The site on the head-tail adaptor protein from Marivivens posed a problem of mixed chemistry. Its strands and adjoining loops exposed aromatic and aliphatic side chains among arginines, aspartates and amides, so a binder had to cover nonpolar surface while leaving polar groups paired or solvated.

Target sequence: MKAPVLNTPLTLQTRTRTPDDAGGYAEGWSDVATVWAAVDARASASGTSLRIMARNDVRPALHDRILSGGRTYTINAVADAQRGFLLCFAKEDT

Starting minibinder, 91 residues: MSEPVKKTLTDKKTGDTFTFSFQSDSPEIRKRMEEFKNVPSPDEAVDFFKNSIRPLIKPDPNAGFSKRVLGNKELVLQAIGNILLVLYEND

Folding the sequences together gives this model.
Amino acid sequence: MKAPVLNTPLTLQTRTRTPDDAGGYAEGWSDVATVWAAVDARASASGTSLRIMARNDVRPALHDRILSGGRTYTINAVADAQRGFLLCFAKEDT
Amino acid sequence: MSEPVKKTLTDKKTGDTFTFSFQSDSPEIRKRMEEFKNVPSPDEAVDFFKNSIRPLIKPDPNAGFSKRVLGNKELVLQAIGNILLVLYEND
Repeated sequence: MKAPVLNTPLTLQTRTRTPDDAGGYAEGWSDVATVWAAVDARASASGTSLRIMARNDVRPALHDRILSGGRTYTINAVADAQRGFLLCFAKEDT
Repeated sequence: MSEPVKKTLTDKKTGDTFTFSFQSDSPEIRKRMEEFKNVPSPDEAVDFFKNSIRPLIKPDPNAGFSKRVLGNKELVLQAIGNILLVLYEND
């Protein structure tokens, strides 16, 4: 099995809530970091799923967003692997 | 066949650890881990591990692996990640 090449840049985003001038909130996304990863993408009838291997120096959280190739994906699993790597799953937003 | 590789999983909530070993040069484990590339979600990854990988690994006899690890998605995904890293190094 070939060693992963962390050559795919992903934009990690977190949800923000900014007060508006009407007493409510505007929801948005703020860039957290560029994450360099090895990505396996799988299309299915319910959208594209990503399996992501990356270094654990910036740790994604559940429900964070990945922006890649003009598409957005919501993170639905994160697990540490040894040697400072993590395995992360995300599902394309619909 | 080479010597078995031993790996340790850590449950972050309790600090408990679980160990298992496997033959990293086994054609069977390499084939199954190549098939893992086709697994689209974390729930399917857990099922894949239970059905296809679990028979190819040997848990430490005193670890309670079947009860504690197989019922814990994070620990299963950790095990998968650790196996992947070993196979990457041995390729």

All structures and binding outcomes described here came from computation, and none was measured. Each variant was made from the baseline, the best design up to that point, and compared with it.

Mutating binder Ala45 to Ile and Leu85 to Tyr produced a large predicted loss. Ala45 had rested on target Phe89, and Leu85 on target Ala81, Gln82 and Phe85. The variant could not be placed reliably; one or both larger side chains may have crowded the interface.

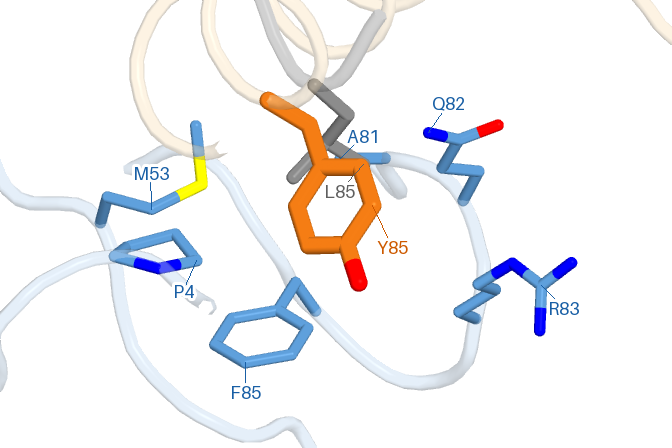
Leu85 to Tyr near target Ala81, Gln82 and Phe85, with the old side chain gray, the new one orange and target residues blue. The close-ups each come from a single predicted structure, whose polar contacts are dashed; the text goes by what most predictions agree on, which may be fewer bonds.

The combination of Glu34 to Asp, Pro42 to Leu and Leu85 to Ile outperformed the baseline in silico, and all three were carried forward. Asp34 largely withdrew from target Met1, Leu42 kept proline's partners, and Ile85 exchanged target Gln82 for Arg83. Binder Glu44 also gained a salt bridge to target Arg42. No single mutation could be credited from this comparison.

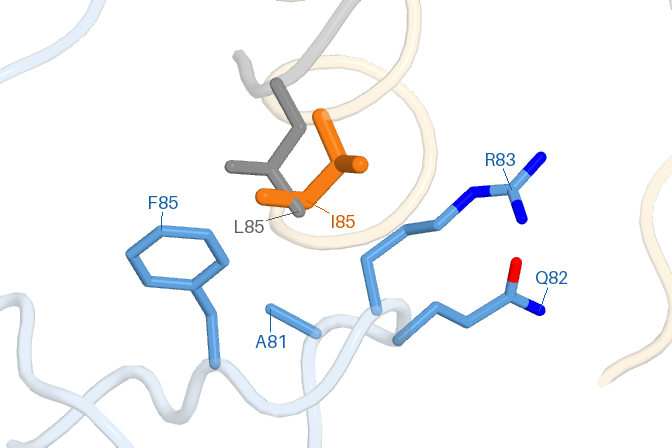
Leu85 to Ile beside target Ala81, Gln82, Arg83 and Phe85.

Met33 to Lys with Tyr88 to Leu gave a predicted loss. Both positions lost hold of target Met1, and of the stretch from Met1 to Pro4 that tyrosine had covered, leucine reached only Pro4. Poorer coverage of the target's N terminus was a plausible cause.

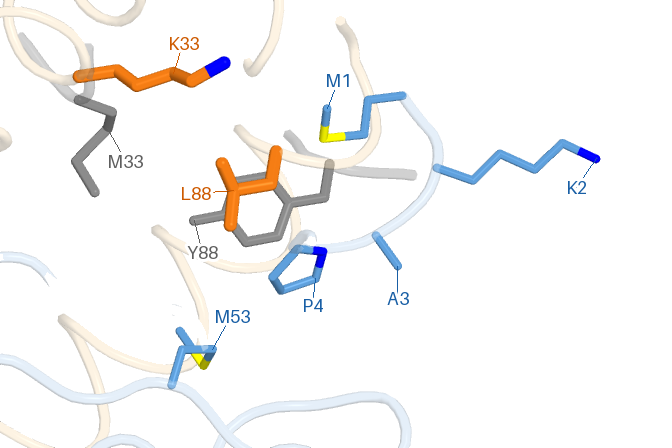
Tyr88 to Leu and Met33 to Lys near target Met1 to Pro4 and Met53.

Leu77 to Ile, in the binder's fourth helix, brought a predicted gain and entered the baseline. Isoleucine kept target Ala79 and Phe89 and added Leu87, suggesting that branching closer to the backbone fitted this nonpolar patch better at the same volume.

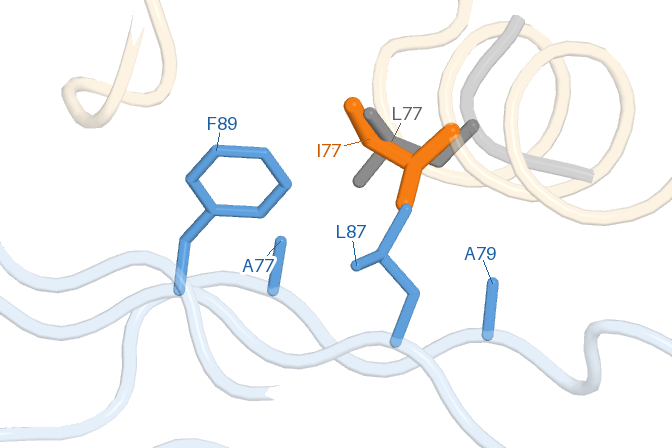
Leu77 to Ile beside target Ala79, Leu87 and Phe89.

With Pro40 to Phe and Ile85 to Leu, the design underperformed in silico. Phe40, in a binder loop, extended its reach to target Ser49, Leu50 and Arg51. Leu85, however, traded target Ala81 for Gln82, and binder Lys7 lost its hydrogen bond to that glutamine. These changes may have outweighed the broader loop contact.

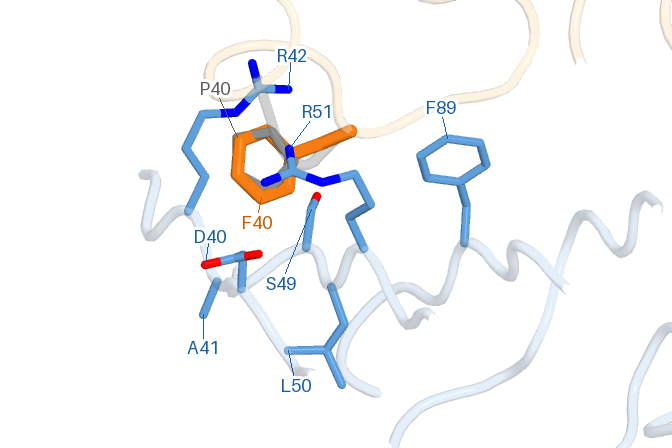
Pro40 to Phe among target Asp40 to Arg42 and Ser49 to Arg51.

Reverting Leu42 to Pro alone led to a predicted loss. Either residue, in the second helix, lay against target Asn76, Ala77 and Phe89, so the cost was perhaps indirect: binder Ala45 lost target Phe89, and binder Ile80 lost target Leu87.

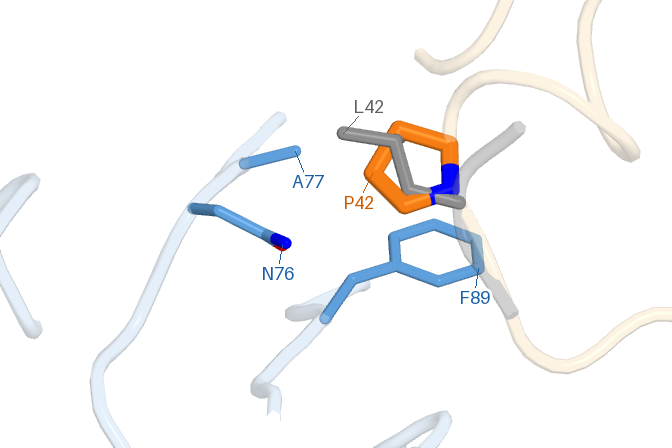
Leu42 to Pro beside target Asn76, Ala77 and Phe89.

The variant carrying Leu84 to Lys and Glu89 to Lys underperformed severely in silico and had no dependable placement. Leu84 had touched target Met1, while Glu89 had formed a salt bridge with target Arg83. Charge on a nonpolar contact, repulsion from the arginine, or both could have been responsible.

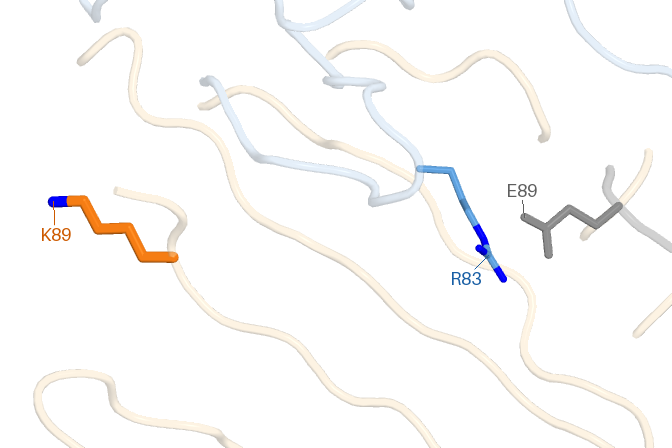
Glu89 to Lys near target Arg83, with the variant laid onto the earlier design's pose.

Changing Tyr88 to Glu caused a large predicted loss. Glutamate retained target Pro4 but gave up Met1, Lys2 and Ala3. This single mutation implicated position 88 directly, probably because a carboxylate is costly to desolvate against a largely nonpolar segment.

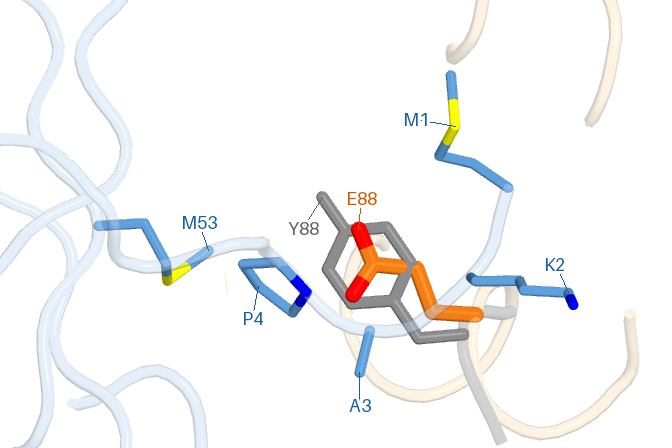
Tyr88 to Glu beside target Met1 to Pro4 and Met53.

Together, Phe36 to Ser, Pro40 to Glu and Ala45 to Leu yielded a large predicted loss. The binder shifted: Ser36 hydrogen bonded to target Arg51 without the ring's packing, Glu40 left target Asp40, Ala41 and Arg42 for a salt bridge with Lys91, and Leu45 stayed on target Phe89. The new polar pairs apparently did not repay the lost fit.

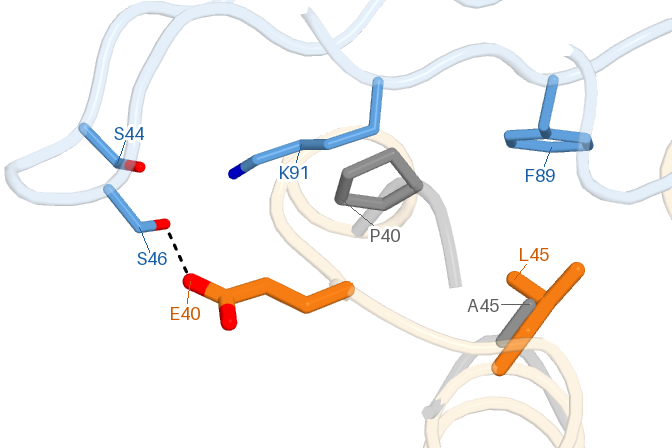
Pro40 to Glu and Ala45 to Leu near target Phe89 and Lys91, with the old binder laid onto the new pose.

Thr8 to Tyr with Glu74 to Trp greatly underperformed in silico. Thr8 had only grazed target Gln82, and Glu74 target Val78 and Ala79. There may have been too little room for the rings, but no reliable complex emerged to show this.

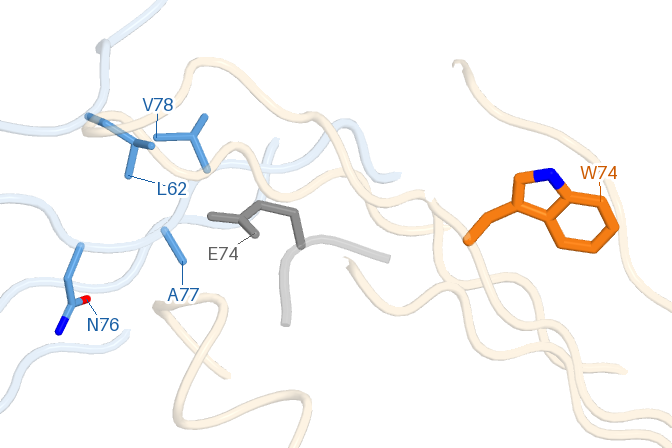
Glu74 to Trp near target Leu62, Asn76, Ala77 and Val78, with the variant laid onto the earlier design's pose.

Pairing Pro40 to Phe with Leu42 to Pro produced a predicted gain, and both joined the baseline. Phe40 kept target Asp40, Ala41 and Arg42 and added Ser49 and Arg51, while position 42 kept its partners. Binder Phe36 gained target Leu87 and Phe89, and binder Val39 also reached Phe89. Because Pro42 alone had been unfavorable, the benefit pointed to Phe40, at least alongside Pro42 and Ile85; its ring plausibly spanned the neighboring strands better.

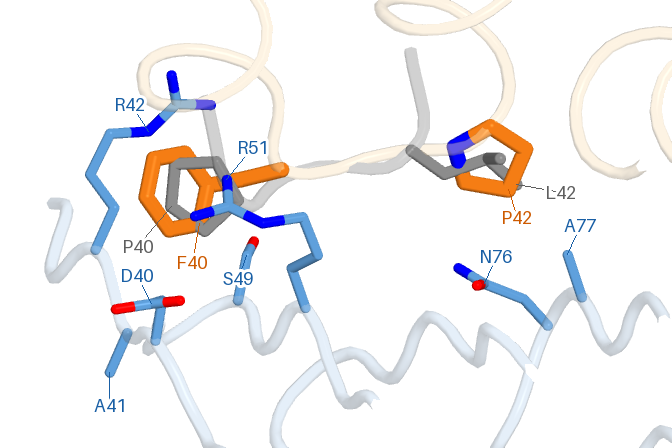
Pro40 to Phe and Leu42 to Pro near target Arg42, Ser49, Arg51 and Asn76.

Lys7 to Arg, in the binder's first strand, made no appreciable predicted difference and was not retained. Arginine preserved the hydrogen bond and packing with target Gln82, although it lay near the like charge of target Arg83.

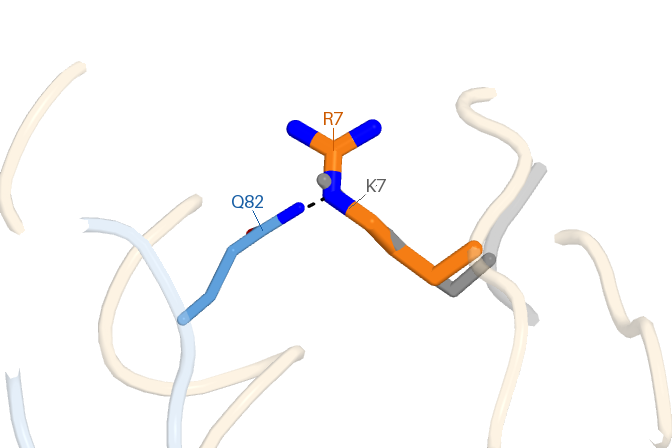
Lys7 to Arg beside target Gln82.

A variant with Arg30 to Phe, Phe36 to Tyr and Asn82 to Ile roughly matched the baseline in silico without replacing it. Phe30 settled on target Met1, Tyr36 lost target Leu87, and Ile82 touched target Ala81 but gave up the hydrogen bond to Gln82. These effects may have cancelled.

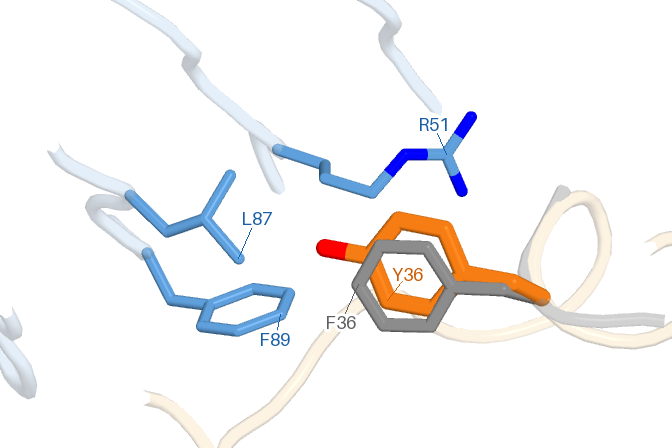
Phe36 to Tyr beside target Arg51, Leu87 and Phe89.

Tyr88 to Phe was predicted to be neutral, and tyrosine stayed. Both rings covered target Met1 through Pro4 and Met53, implying that the hydroxyl contributed little.

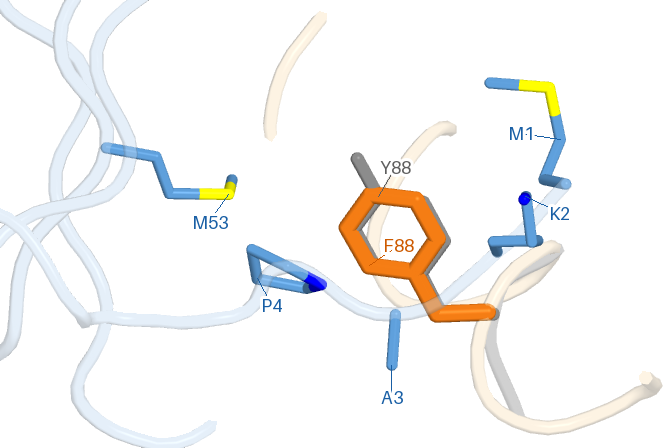
Tyr88 to Phe against target Met1 to Pro4 and Met53.

Mutating Lys7 to Pro left the prediction about level and the baseline unchanged. Proline scarcely reached target Gln82, so the lysine's hydrogen bond there appeared dispensable.

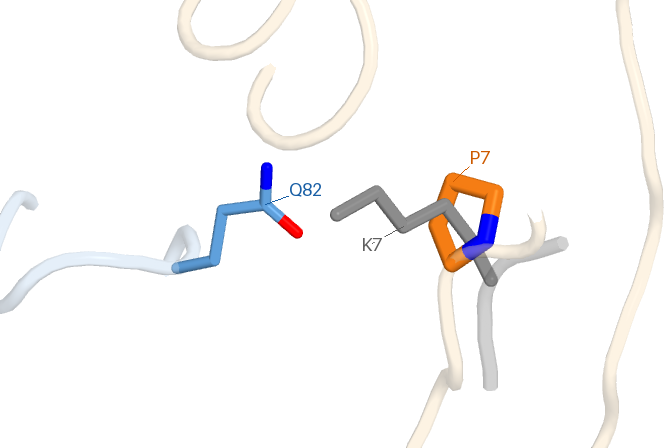
Lys7 to Pro near target Gln82.

Ile77 to Leu, Gln78 to Lys and Gly81 to Ala together incurred a predicted loss. Leu77 kept only target Phe89, while Lys78 and Ala81 took up target Ala79 and Leu87, respectively. The result agreed with the earlier preference for Ile77, although the accompanying mutations could have contributed.

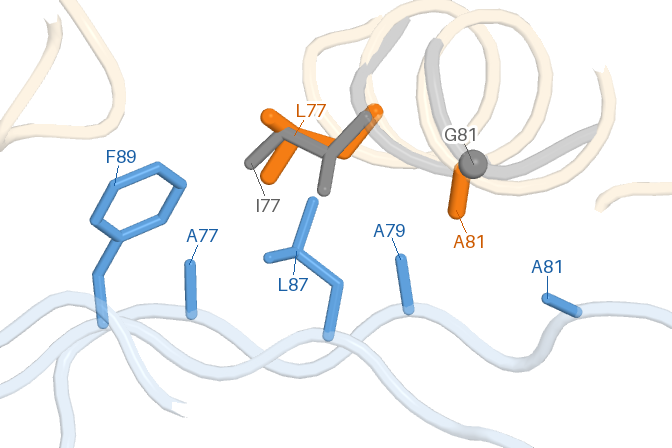
Ile77 to Leu and Gly81 to Ala near target Ala79, Leu87 and Phe89.

At the binder's C terminus, Asp91 to Ala had little predicted effect and was not adopted. It removed hydrogen bonds to the backbone of target Met1 and Lys2, which were perhaps worth little between chain ends where water could compete.

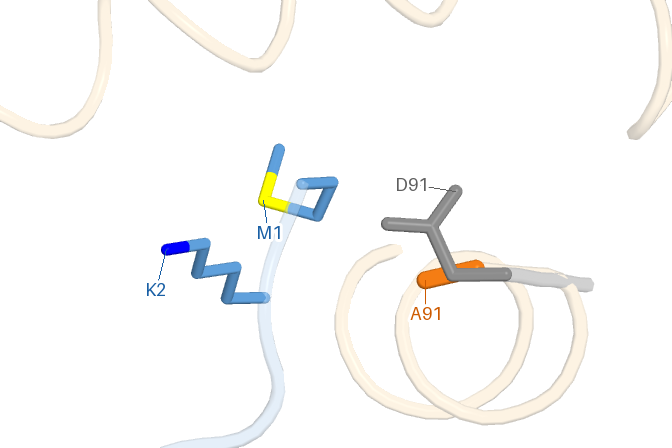
Asp91 to Ala beside target Met1 and Lys2.

With Lys7 to Gln, Leu87 to Phe and Tyr88 to Gln, the design performed comparably in silico, and the baseline stood. Gln7 still hydrogen bonded to target Gln82, and Phe87 still met target Met1. Unlike leucine or glutamate, Gln88 covered target Met1 through Pro4, adding a hydrogen bond to the Lys2 backbone. Coverage thus seemed more important than aromaticity, at least in this combination.

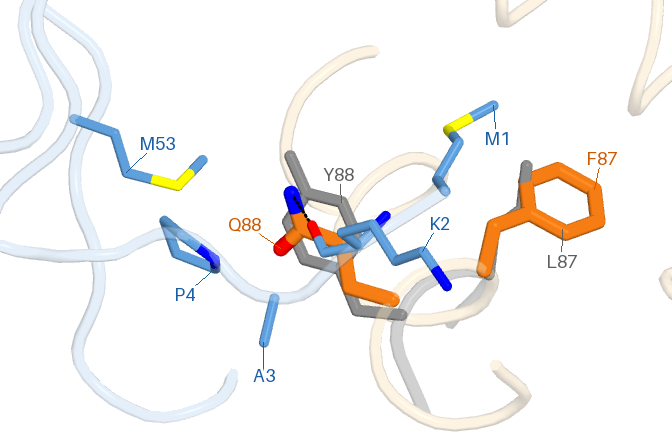
Tyr88 to Gln and Leu87 to Phe near target Met1 to Pro4 and Met53.

Glu74 to Leu gave neither a clear predicted gain nor a loss and was not kept. Leucine exchanged glancing contact with target Val78 and Ala79 for packing against Ala77, possibly too peripheral to matter.

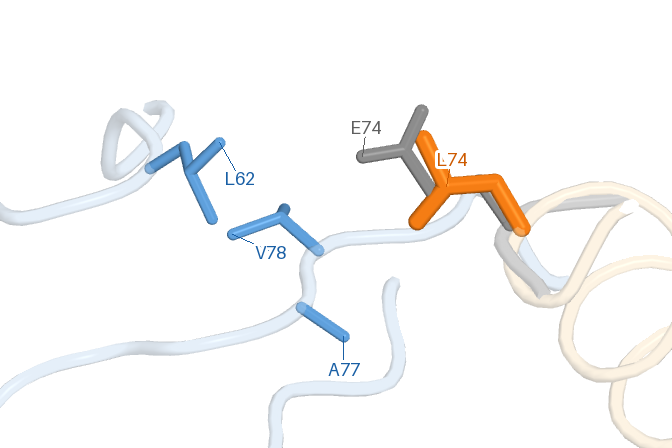
Glu74 to Leu near target Leu62, Ala77 and Val78.

The best design overall carried Glu34 to Asp, Pro40 to Phe, Leu77 to Ile and Leu85 to Ile, with position 42 restored to proline. It far outperformed the starting design in silico, and its interface was modelled with confidence.

Final sequence: MSEPVKKTLTDKKTGDTFTFSFQSDSPEIRKRMDEFKNVFSPDEAVDFFKNSIRPLIKPDPNAGFSKRVLGNKELVIQAIGNILIVLYEND

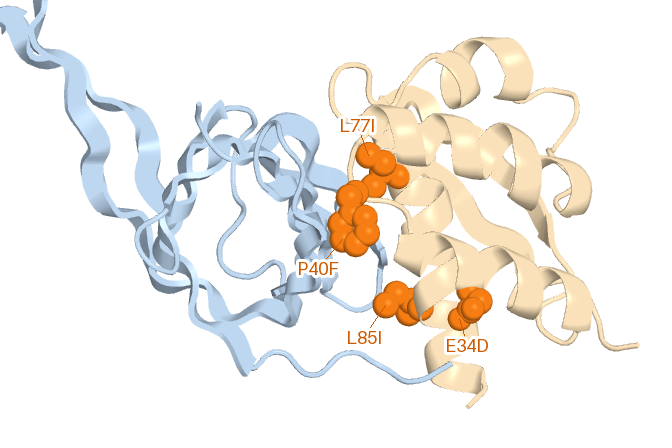
The final complex, with the target pale blue, the binder pale orange and side chains that differ from the start as orange spheres.

The predictions favored a binder that covered the target's strands with closely fitted nonpolar side chains: Ile77 on target Ala79, Leu87 and Phe89, and Phe40 across the strands bearing target Arg42 and Arg51. An aromatic residue at binder position 36 and Ile85 against target Ala81 and Phe85 were also favored, though only on evidence from combined mutations. Binder position 88 was best served by an uncharged side chain spanning target Met1 through Pro4, whereas the hydrogen bonds from positions 7 and 91 appeared optional. The predictions argued against glutamate at binder position 88 and, with individual blame unresolved, against lysines at 84 and 89, Ser36 with Glu40, and added bulk at 45 and 85 or at 8 and 74.